# Substitutions in an antibody Fv against a PemK/MazF family toxin

The target is a type II toxin-antitoxin system PemK/MazF family toxin: MNYDEWNEVKKAINNKDFVSNAKIGKVYWVNVGLNIGCEIYGKGDNFKRPVLVLNTFYISNNKAFLGVPLSSKTSKANKHKMIIIDKNKTEQALLLNQIRIFDNKRIISLSSIKITNDDFCKIVEKINKEVIPRTSVGTH

The starting Fv, with heavy (HC) and light (LC) chains each numbered sequentially: VH: QVQLVQSGAEVKKPGASVKVSCKASGYTFLGSIINWVRQAPGQGLEWMGEIQPKNGITYYDEKFQGRVTMTRDTSISTAYMELSRLRSDDTAVYYCARSIPDIDGSFAYWGQGTTVTVSS VL: DIQMTQSPSFLSASVGDRVTITCRASQSVNLELAWYQQKPEKAPKRLIYKASSLSSGVPSRFSGSGSGTEFTLTISSLQPEDFATYYCQQVDYIYDTFGQGTKLEIK

In silico complex, binder last:
């Protein structure tokens, strides 16, 4: 992994003059970068990955979005990983436990991956059920 | 100056298809999104879908999924909307409208509209 | 799915009046809301984008406010050319939803 290359890409991203809008329900190619341990990372020269937009925000006058990274490496679904068939008949894994905020400056371009409205609703339901903390903090 | 010029009015029978064109000028066709909006007589605006000319990626409202096809020809800066299996309630004015994702996503420029009449 | 509800659906007013039109979203759309004016047999014209930004060439008597789920279009002193139908539109979600419209007529 080349963290020094990512650092140069990161500096360029941070200096962007314009910021693309993100739309809830669309999938974008995103400069995810390189991170630590089990945290999500981006691939190739631009350290990129497709990300589904779940929600949009303004944070300190900057545009940001809450995103779910996608992976083409599909294994059995579990409570933190959801497998869908996109409109191109390709399996996509939604990495629900890798949900995070991204600054809109990280948006590269619209992806050809399309999530149906029905699947979007199921994704949100699964996040609320399996990823969001329980209503109480108990020992058992 | 930015202009969106649409093809002329169409009269169709139920079950037919219609293809409306939208020719763009005065801006970089590849740098924006073309949206399609219809309005039935005396009714409100109804978003049908969009196409991104740079890559041909489309999004359709679920109401039109399976009946609508949006395409473009980048060599002549023209977008197309085709609606199949027409019904009488598809009688409407069909607009193309431009949005610029770098700015906000709303529609600053509209075509003049194309009246499509579906009658037996 | 985002529902955009305008109120009132119909408004009768006189030249010189101050009028307000409201638009409510079923879920937050942040600031991603636009207002359009449409005259009979004409294409819509954008008045406001990003909730409060005035489009180029639009008179300053038009103003927009709000965020999240509730938005207002205000005309401070109604002019004869302002009798039209007004639409709000959200552009935060994949499906660009319009309100049902508010028809503004002369009293």
């Amino acid at each position: 992994m080349n963290y020094d290359e990512w650092n140069e890409v990161k500096k360029a991203i941070n200096n962007k003059d314009f910021v693309s809008n993100a739309k809830i329900g669309k999938v974008y190619w995103v400069n995810v970068g390189l991170n630590i341990g089990c945290e999500i990372y981006g691939k190739g020269d631009n350290f990129k990955r497709p990300v589904l937009v779940l929600n949009t925000f303004y944070i300190s006058n900057n545009k940001a979005f809450l995103g779910v990274p996608l992976s083409s490496k599909t294994s059995k679904a579990n409570k933190h990983k959801m497998i869908i068939i996109d409109k191109n008949k390709t399996e996509q894994a939604l990495l629900l436990n890798q949900i995070r905020i991204f600054d809109n400056k990280r948006i590269i371009s619209l992806s050809s991956i399309k999530i149906t409205n029905d699947d979007f609703c199921k994704i949100v339901e699964k996040i609320n059920k399996e990823v969001i903390p329980r209503t109480s903090v108990g020992t058992h | 100056q930015v202009q969106l010029v649409q093809s002329g009015a169409e009269v169709k029978k139920p079950g037919a298809s219609v293809k409306v064109s939208c020719k763009a000028s005065g801006y970089t066709f590849l740098g924006s999104i073309i949206n399609w909006v219809r309005q039935a007589p005396g009714q409100g605006l109804e978003w049908m879908g969009e196409i991104q000319p740079k890559n041909g990626i489309t999004y359709y409202d679920e109401k039109f999924q399976g009946r609508v096809t949006m395409t473009r020809d980048t060599s002549i800066s023209t977008a197309y909307m085709e609606l199949s299996r027409l019904r009488s309630d598809d009688t409407a004015v069909y607009y193309c409208a431009r949005s610029i994702p770098d700015i906000d996503g709303s529609f600053a420029y509209w075509g003049q509209g194309t009246t499509v009449t579906v009658s037996s | 799915d985002i529902q955009m509800t305008q109120s009132p659906s119909f408004l009768s007013a006189s030249v010189g009046d101050r009028v307000t039109i409201t638009c409510r979203a079923s879920q937050s759309v942040n600031l991603e809301l636009a207002w359009y004016q449409q005259k009979p047999e004409k294409a819509p014209k954008r008045l406001i984008y990003k909730a409060s930004s005035l489009s180029s060439g639009v008179p300053s008597r038009f103003s927009g406010s709000g965020s999240g789920t509730e938005f207002t279009l205000t005309i401070s002193s109604l002019q004869p050319e302002d009798f039209a139908t007004y639409y709000c539109q959200q552009v935060d979600y994949i499906y660009d939803t319009f309100g049902q419209g508010t028809k503004l007529e002369i009293k």

All structures and binding effects here are computed rather than measured, and may be mistaken.

## HC T to Y at position 58 and G to W at position 105

Does this pair make the binder stick better to the target? No, it makes predicted binding worse, so the starting design stays.

In CDR-H2, HC Y58 keeps threonine's backbone hydrogen bond to target K114 but loses the side-chain one. In CDR-H3, HC W105 packs against target N21 and K23, where glycine only grazes N21, while HC P101 loses its backbone bond to N21. Neither substitution can be blamed alone.

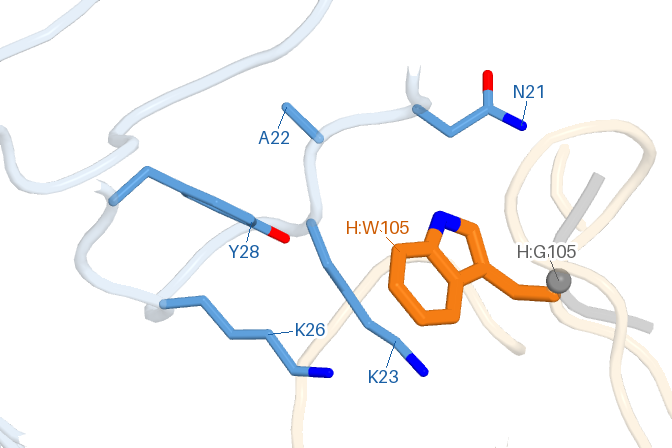
HC G to W at position 105, with the old side chain gray, the new one orange, and target residues including N21 and K23 blue. These views use one predicted model apiece and draw its polar contacts as dashes; some don't hold up in repeat predictions, and the text doesn't count them.

## HC G to Y at position 105

Is binding diminished with tyrosine here? No, it is predicted to be enhanced, and this becomes the best design so far.

HC Y105 lies against target N21, A22, K23 and K26 and hydrogen-bonds to Y28. The ring probably fills space that glycine leaves empty. CDR-H2 also shifts, gaining contacts with target K87 and S112 and losing those with L110 and K26.

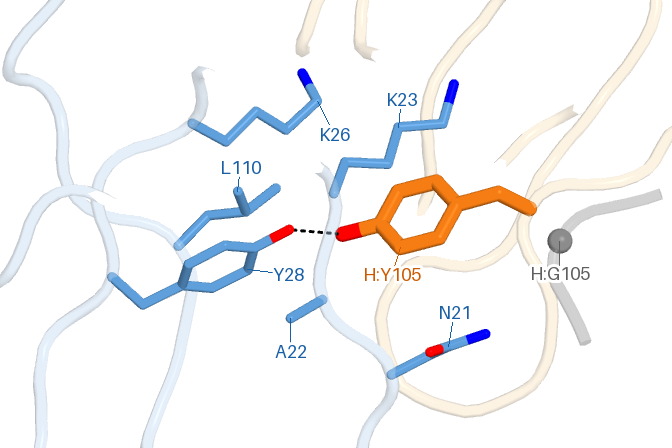
HC G to Y at position 105, with target N21, A22, K23, K26 and Y28.

## LC I to V at position 94

How does this substitution affect the thermodynamic favourability of binding? It goes down sharply in the prediction, and isoleucine stays.

LC I94, in CDR-L3, pairs its backbone with target I24 and rests against K26. Valine is only one carbon smaller, yet this design cannot be placed reliably on the target, leaving no contacts to explain the drop.

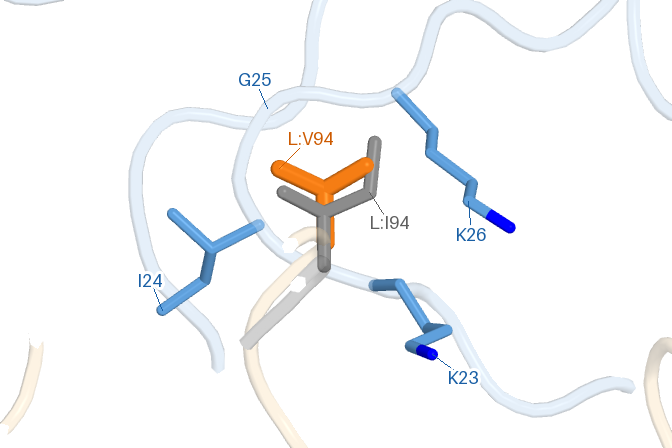
LC I to V at position 94, with target K23, I24, G25 and K26.

## LC E to Q at position 32 and I to Q at position 94

Does this design bind more tightly than the best design so far? No, modelled binding is essentially unchanged, and neither substitution is kept.

LC E32, in CDR-L1, hydrogen-bonds to target N21 and Y58 and forms a salt bridge with K63; neutral glutamine merely brushes Y58. LC Q94 keeps isoleucine's contacts, adds packing against target G25, and hydrogen-bonds to N117 and the I115 backbone. Gains and losses may cancel.

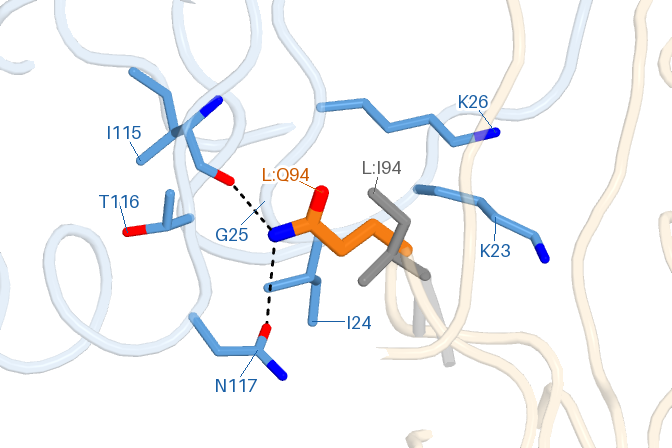
LC I to Q at position 94, with target I24, G25, K26, I115 and N117.

## LC K to L at position 50

True or false: this design would outperform the best design so far. False, it is predicted to underperform badly, and lysine stays.

LC K50, in CDR-L2, only grazes target N21, yet leucine leaves no dependable binding arrangement. A hydrophobic group may suit these polar surroundings poorly, but that faint contact does not explain so large a loss.

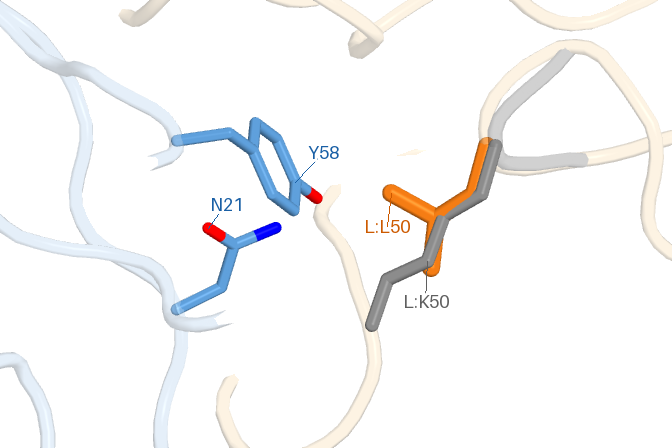
LC K to L at position 50, laid onto the earlier design's pose, with target N21 and Y58.

## HC D to S at position 102

Does serine here compromise recognition of the target? Yes, predicted recognition is compromised, so aspartate remains.

HC D102, in CDR-H3, skims target F18, V19 and S20, whereas serine skims N21. HC Y59 regains target K26, but CDR-H2 loses contacts with K87 and S112. With such light local contact, the effect may be indirect, perhaps through loop shape.

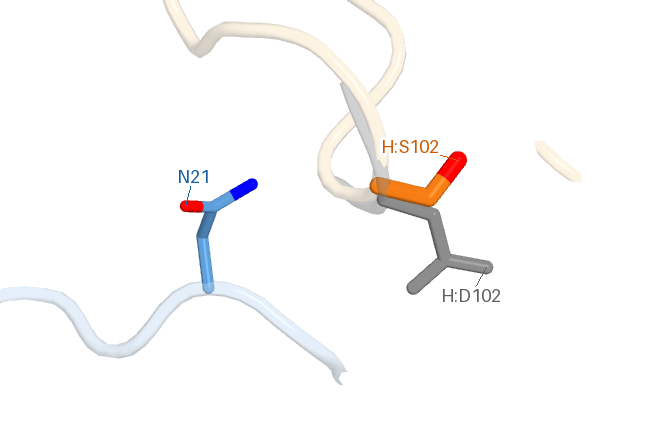
HC D to S at position 102, with the old binder laid onto the new pose beside target N21.

## HC D to Y at position 102 and LC E to D at position 32

Do these substitutions help the binder stick to the target? No, they make predicted binding far worse, and both are dropped.

A bulky ring replaces HC D102 beside target F18, V19 and S20, while the LC acid that reaches target N21, Y58 and K63 is shortened. Crowding or lost reach could matter, but no trustworthy complex emerges to distinguish them.

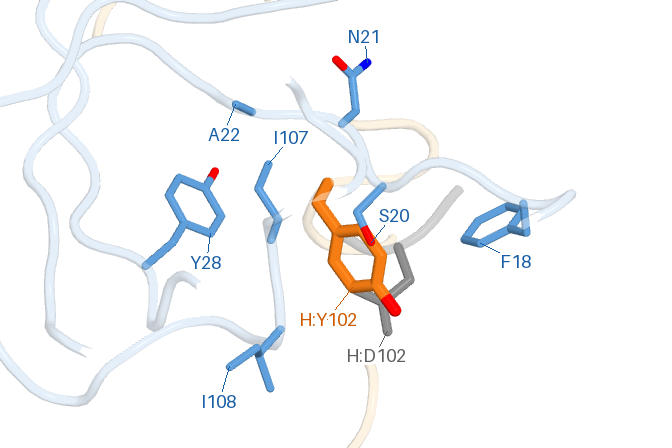
HC D to Y at position 102, laid onto the earlier design's pose, with target F18, S20 and N21.

## HC Y to Q at position 59

Is binding diminished in this design? Yes, computed binding is greatly diminished, and tyrosine stays.

Both side chains pack against target K114 from CDR-H2. With glutamine, the loop loses contacts with target K87 and S112, while HC E62 and LC Y95 gain hydrogen bonds to target N117. A flat ring may support the lysine's hydrocarbon stem better, though the contacts hardly explain the size of the loss.

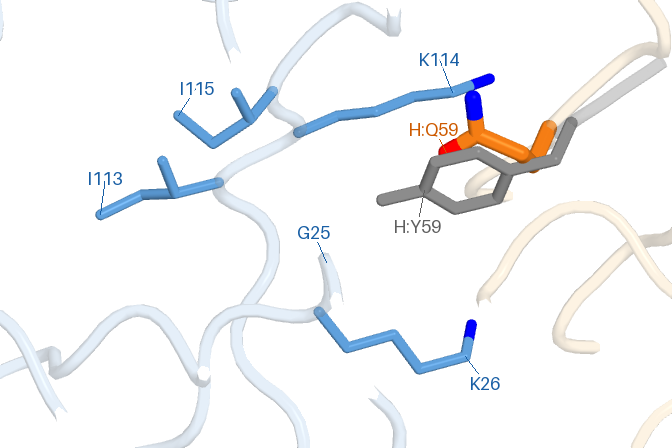
HC Y to Q at position 59, with target K26, I113, K114 and I115.

## LC D to N at position 92

What happens to the thermodynamic favourability of binding with asparagine here? It is predicted to go up, making this the best design so far.

In CDR-L3, LC N92 keeps aspartate's backbone pairing with target I24 and its hydrogen bond to T56, but gives up the K63 salt bridge. HC I57, Y59 and P101 regain contacts with target L110, K26 and N21 respectively, as CDR-H2 loses others with K87 and S112. The neutral amide may let the whole Fv sit better.

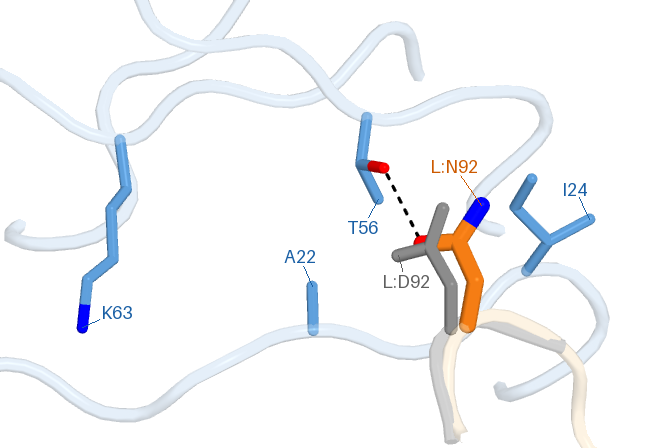
LC D to N at position 92, with target A22, I24, T56 and K63.

## LC L to M at position 31 and D to Y at position 96

Does this pair give tighter binding than the best design so far? No, binding is expected to be much weaker, and the pair is discarded.

LC L31, in CDR-L1, leans on target Y58, and LC D96, in CDR-L3, forms a salt bridge with target K23. The new design has no reliable placement. Losing the charge pair is a plausible cause, although the more flexible methionine could contribute.

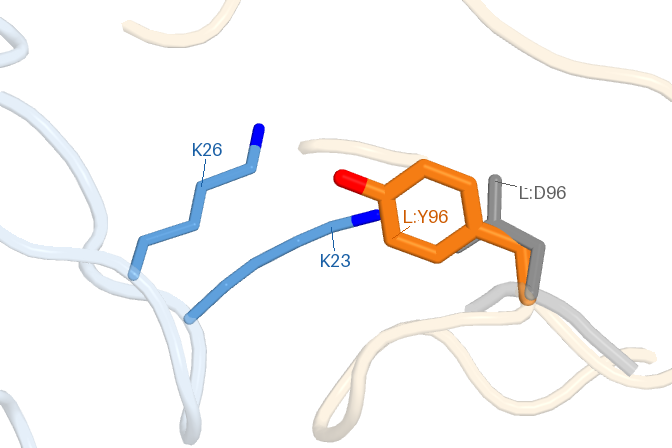
LC D to Y at position 96, laid onto the earlier design's pose, with target K23 and K26.

## LC E to D at position 32 and I to L at position 94

True or false: this design would beat the best design so far. False, the two are predicted to tie, and neither substitution is carried forward.

The shorter LC D32 loses glutamate's hydrogen bond to target Y58, only brushing Y58 and T56. LC L94 preserves isoleucine's contacts with target I24 and K26. LC K50 also loses its bonds to target N21 and Y58, so these polar contacts appear dispensable in this combination.

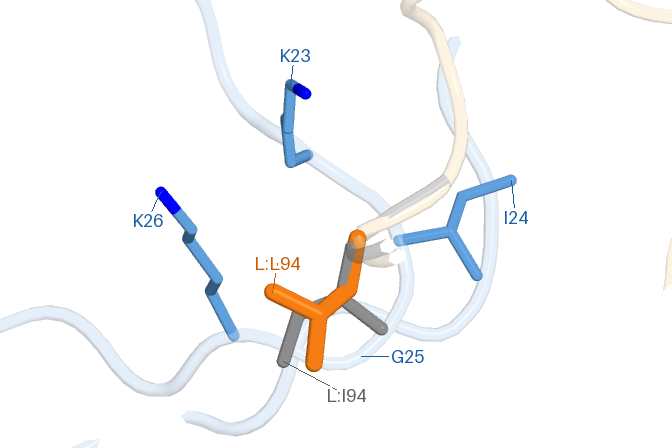
LC I to L at position 94, with target K23, I24, G25 and K26.

## HC Y to F at position 105

Does removing this hydroxyl compromise recognition? No, modelled recognition is about the same, and tyrosine is retained.

HC F105 still packs against target N21, A22 and K23 but lacks the hydrogen bonds to Y28 and the N21 backbone. HC D102 gains packing against target F18. The ring, more than the hydroxyl, probably supplies the benefit at this position.

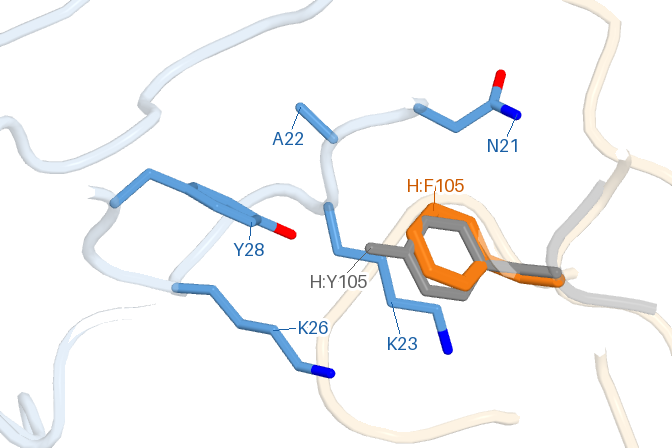
HC Y to F at position 105, with target N21, A22, K23 and Y28.

## LC E to I at position 32

Does isoleucine here make the binder stick better? No, predicted binding is far worse, so glutamate stays.

The hydrogen bond to target Y58 disappears, and LC I32 finds no lasting contact. Among other shifts, LC L31 loses target Y58 and HC D102 loses S20, while CDR-L3 gains target F120 and N117. Designs with glutamine or aspartate also lose the Y58 bond yet tie, albeit with a second substitution, so the branched, nonpolar side chain is the likelier problem.

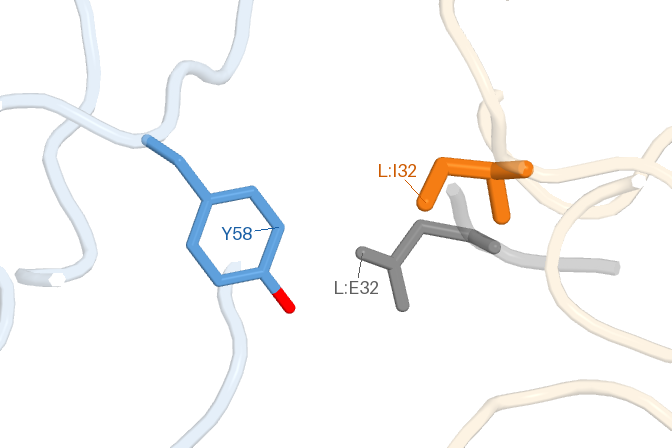
LC E to I at position 32, with target Y58.

## HC E to Y at position 50

Is binding diminished by this substitution? Yes, severely so in the prediction, and glutamate is kept.

HC E50, in CDR-H2, forms a salt bridge with target K26. With tyrosine, no convincing bound structure emerges. The large neutral ring presumably deprives the lysine of its charge partner and may also crowd it.

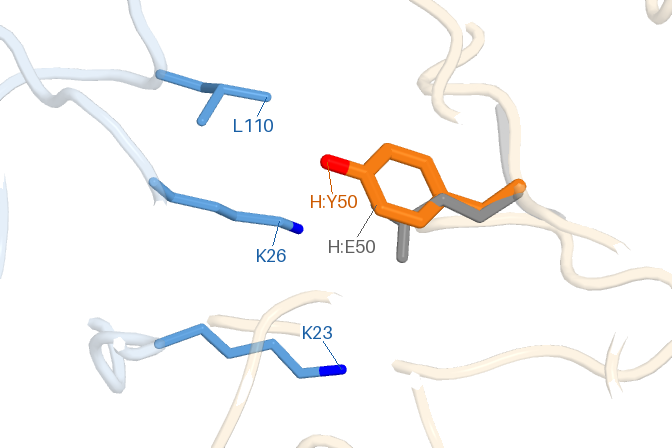
HC E to Y at position 50, laid onto the earlier design's pose, with target K23, K26 and L110.

## LC V to I at position 91 and D to P at position 96

How does this pair affect the favourability of binding? Computed favourability falls steeply, and both substitutions are dropped.

In CDR-L3, LC V91 lightly touches target K23, the salt-bridge partner of LC D96. The new design's placement is uncertain. Proline removes the charge and constrains the backbone, either of which could hurt, but isoleucine's added bulk cannot be ruled out.

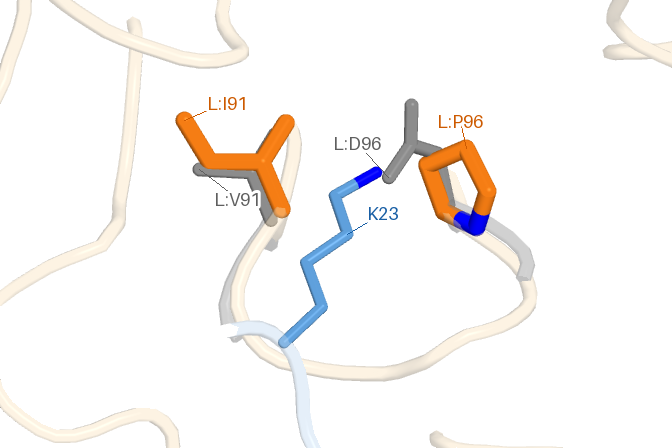
LC D to P at position 96 and V to I at position 91, with target K23.

## LC V to T at position 91 and I to V at position 94

Does this design bind more tightly than the best design so far? Yes, it is predicted to bind more tightly, and both substitutions are kept.

LC T91, similar in size to valine but polar, still only grazes target K23. LC V94 keeps the contacts with target I24 and K26 and adds G25. The LC Y93 backbone gains a hydrogen bond to target K23 and HC D102 packs against F18, while HC Y105 loses target A22.

Valine at LC position 94 fares very poorly alone in an earlier design, so its effect seems to depend on context, here LC T91 and N92. Neither new substitution can be credited separately.

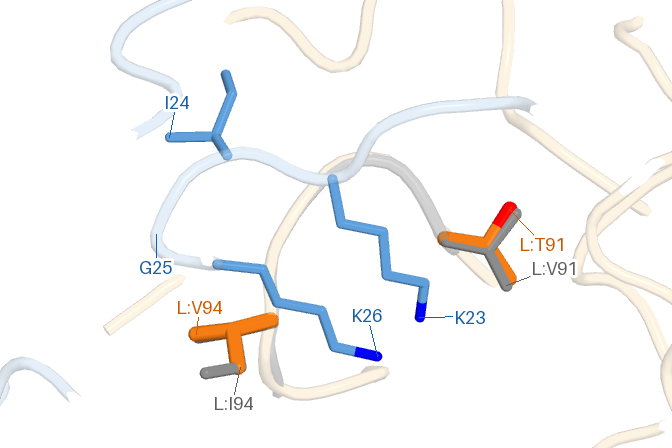
LC I to V at position 94 and V to T at position 91, with target K23, I24, G25 and K26.

## What this target wants from a binder

The best design overall combines HC G to Y at position 105 with LC V to T at position 91, D to N at position 92 and I to V at position 94. It is predicted to bind far better than the start, with a confidently modelled interface.

Its sequence is: VH: QVQLVQSGAEVKKPGASVKVSCKASGYTFLGSIINWVRQAPGQGLEWMGEIQPKNGITYYDEKFQGRVTMTRDTSISTAYMELSRLRSDDTAVYYCARSIPDIDYSFAYWGQGTTVTVSS VL: DIQMTQSPSFLSASVGDRVTITCRASQSVNLELAWYQQKPEKAPKRLIYKASSLSSGVPSRFSGSGSGTEFTLTISSLQPEDFATYYCQQTNYVYDTFGQGTKLEIK

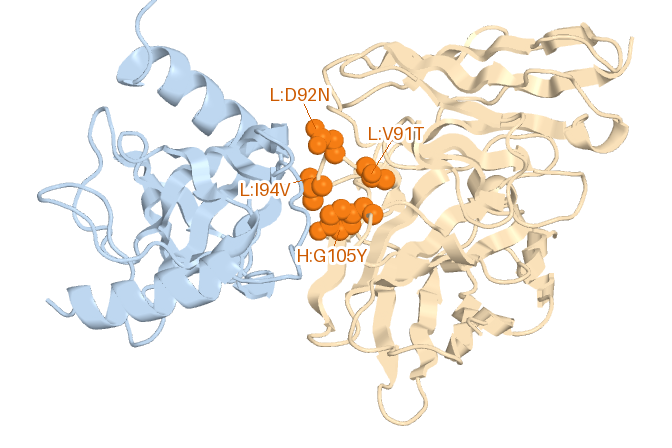
The whole final complex, with the target pale blue, the binder pale orange, and side chains that differ from the start as orange spheres.

The predictions favor acids at HC 50 and LC 96, facing target K26 and K23, although LC 96 is only changed in pairs. They favor aromatic rings at HC 59, against target K114, and at HC 105, where tyrosine or phenylalanine covers target N21 and K23.

In CDR-L3, they favor backbone pairing from LC 92 and 94 to target I24, with asparagine over aspartate at 92. LC 94 accepts several side chains in combination, with valine doing well alongside LC T91 and N92.

They also favor a polar residue at LC 32 near target Y58, lysine at LC 50 and aspartate at HC 102. They argue against hydrophobic replacements at LC 32 or 50, against removing the acids that meet target K23 and K26, and against assuming that a residue with little contact is free to change.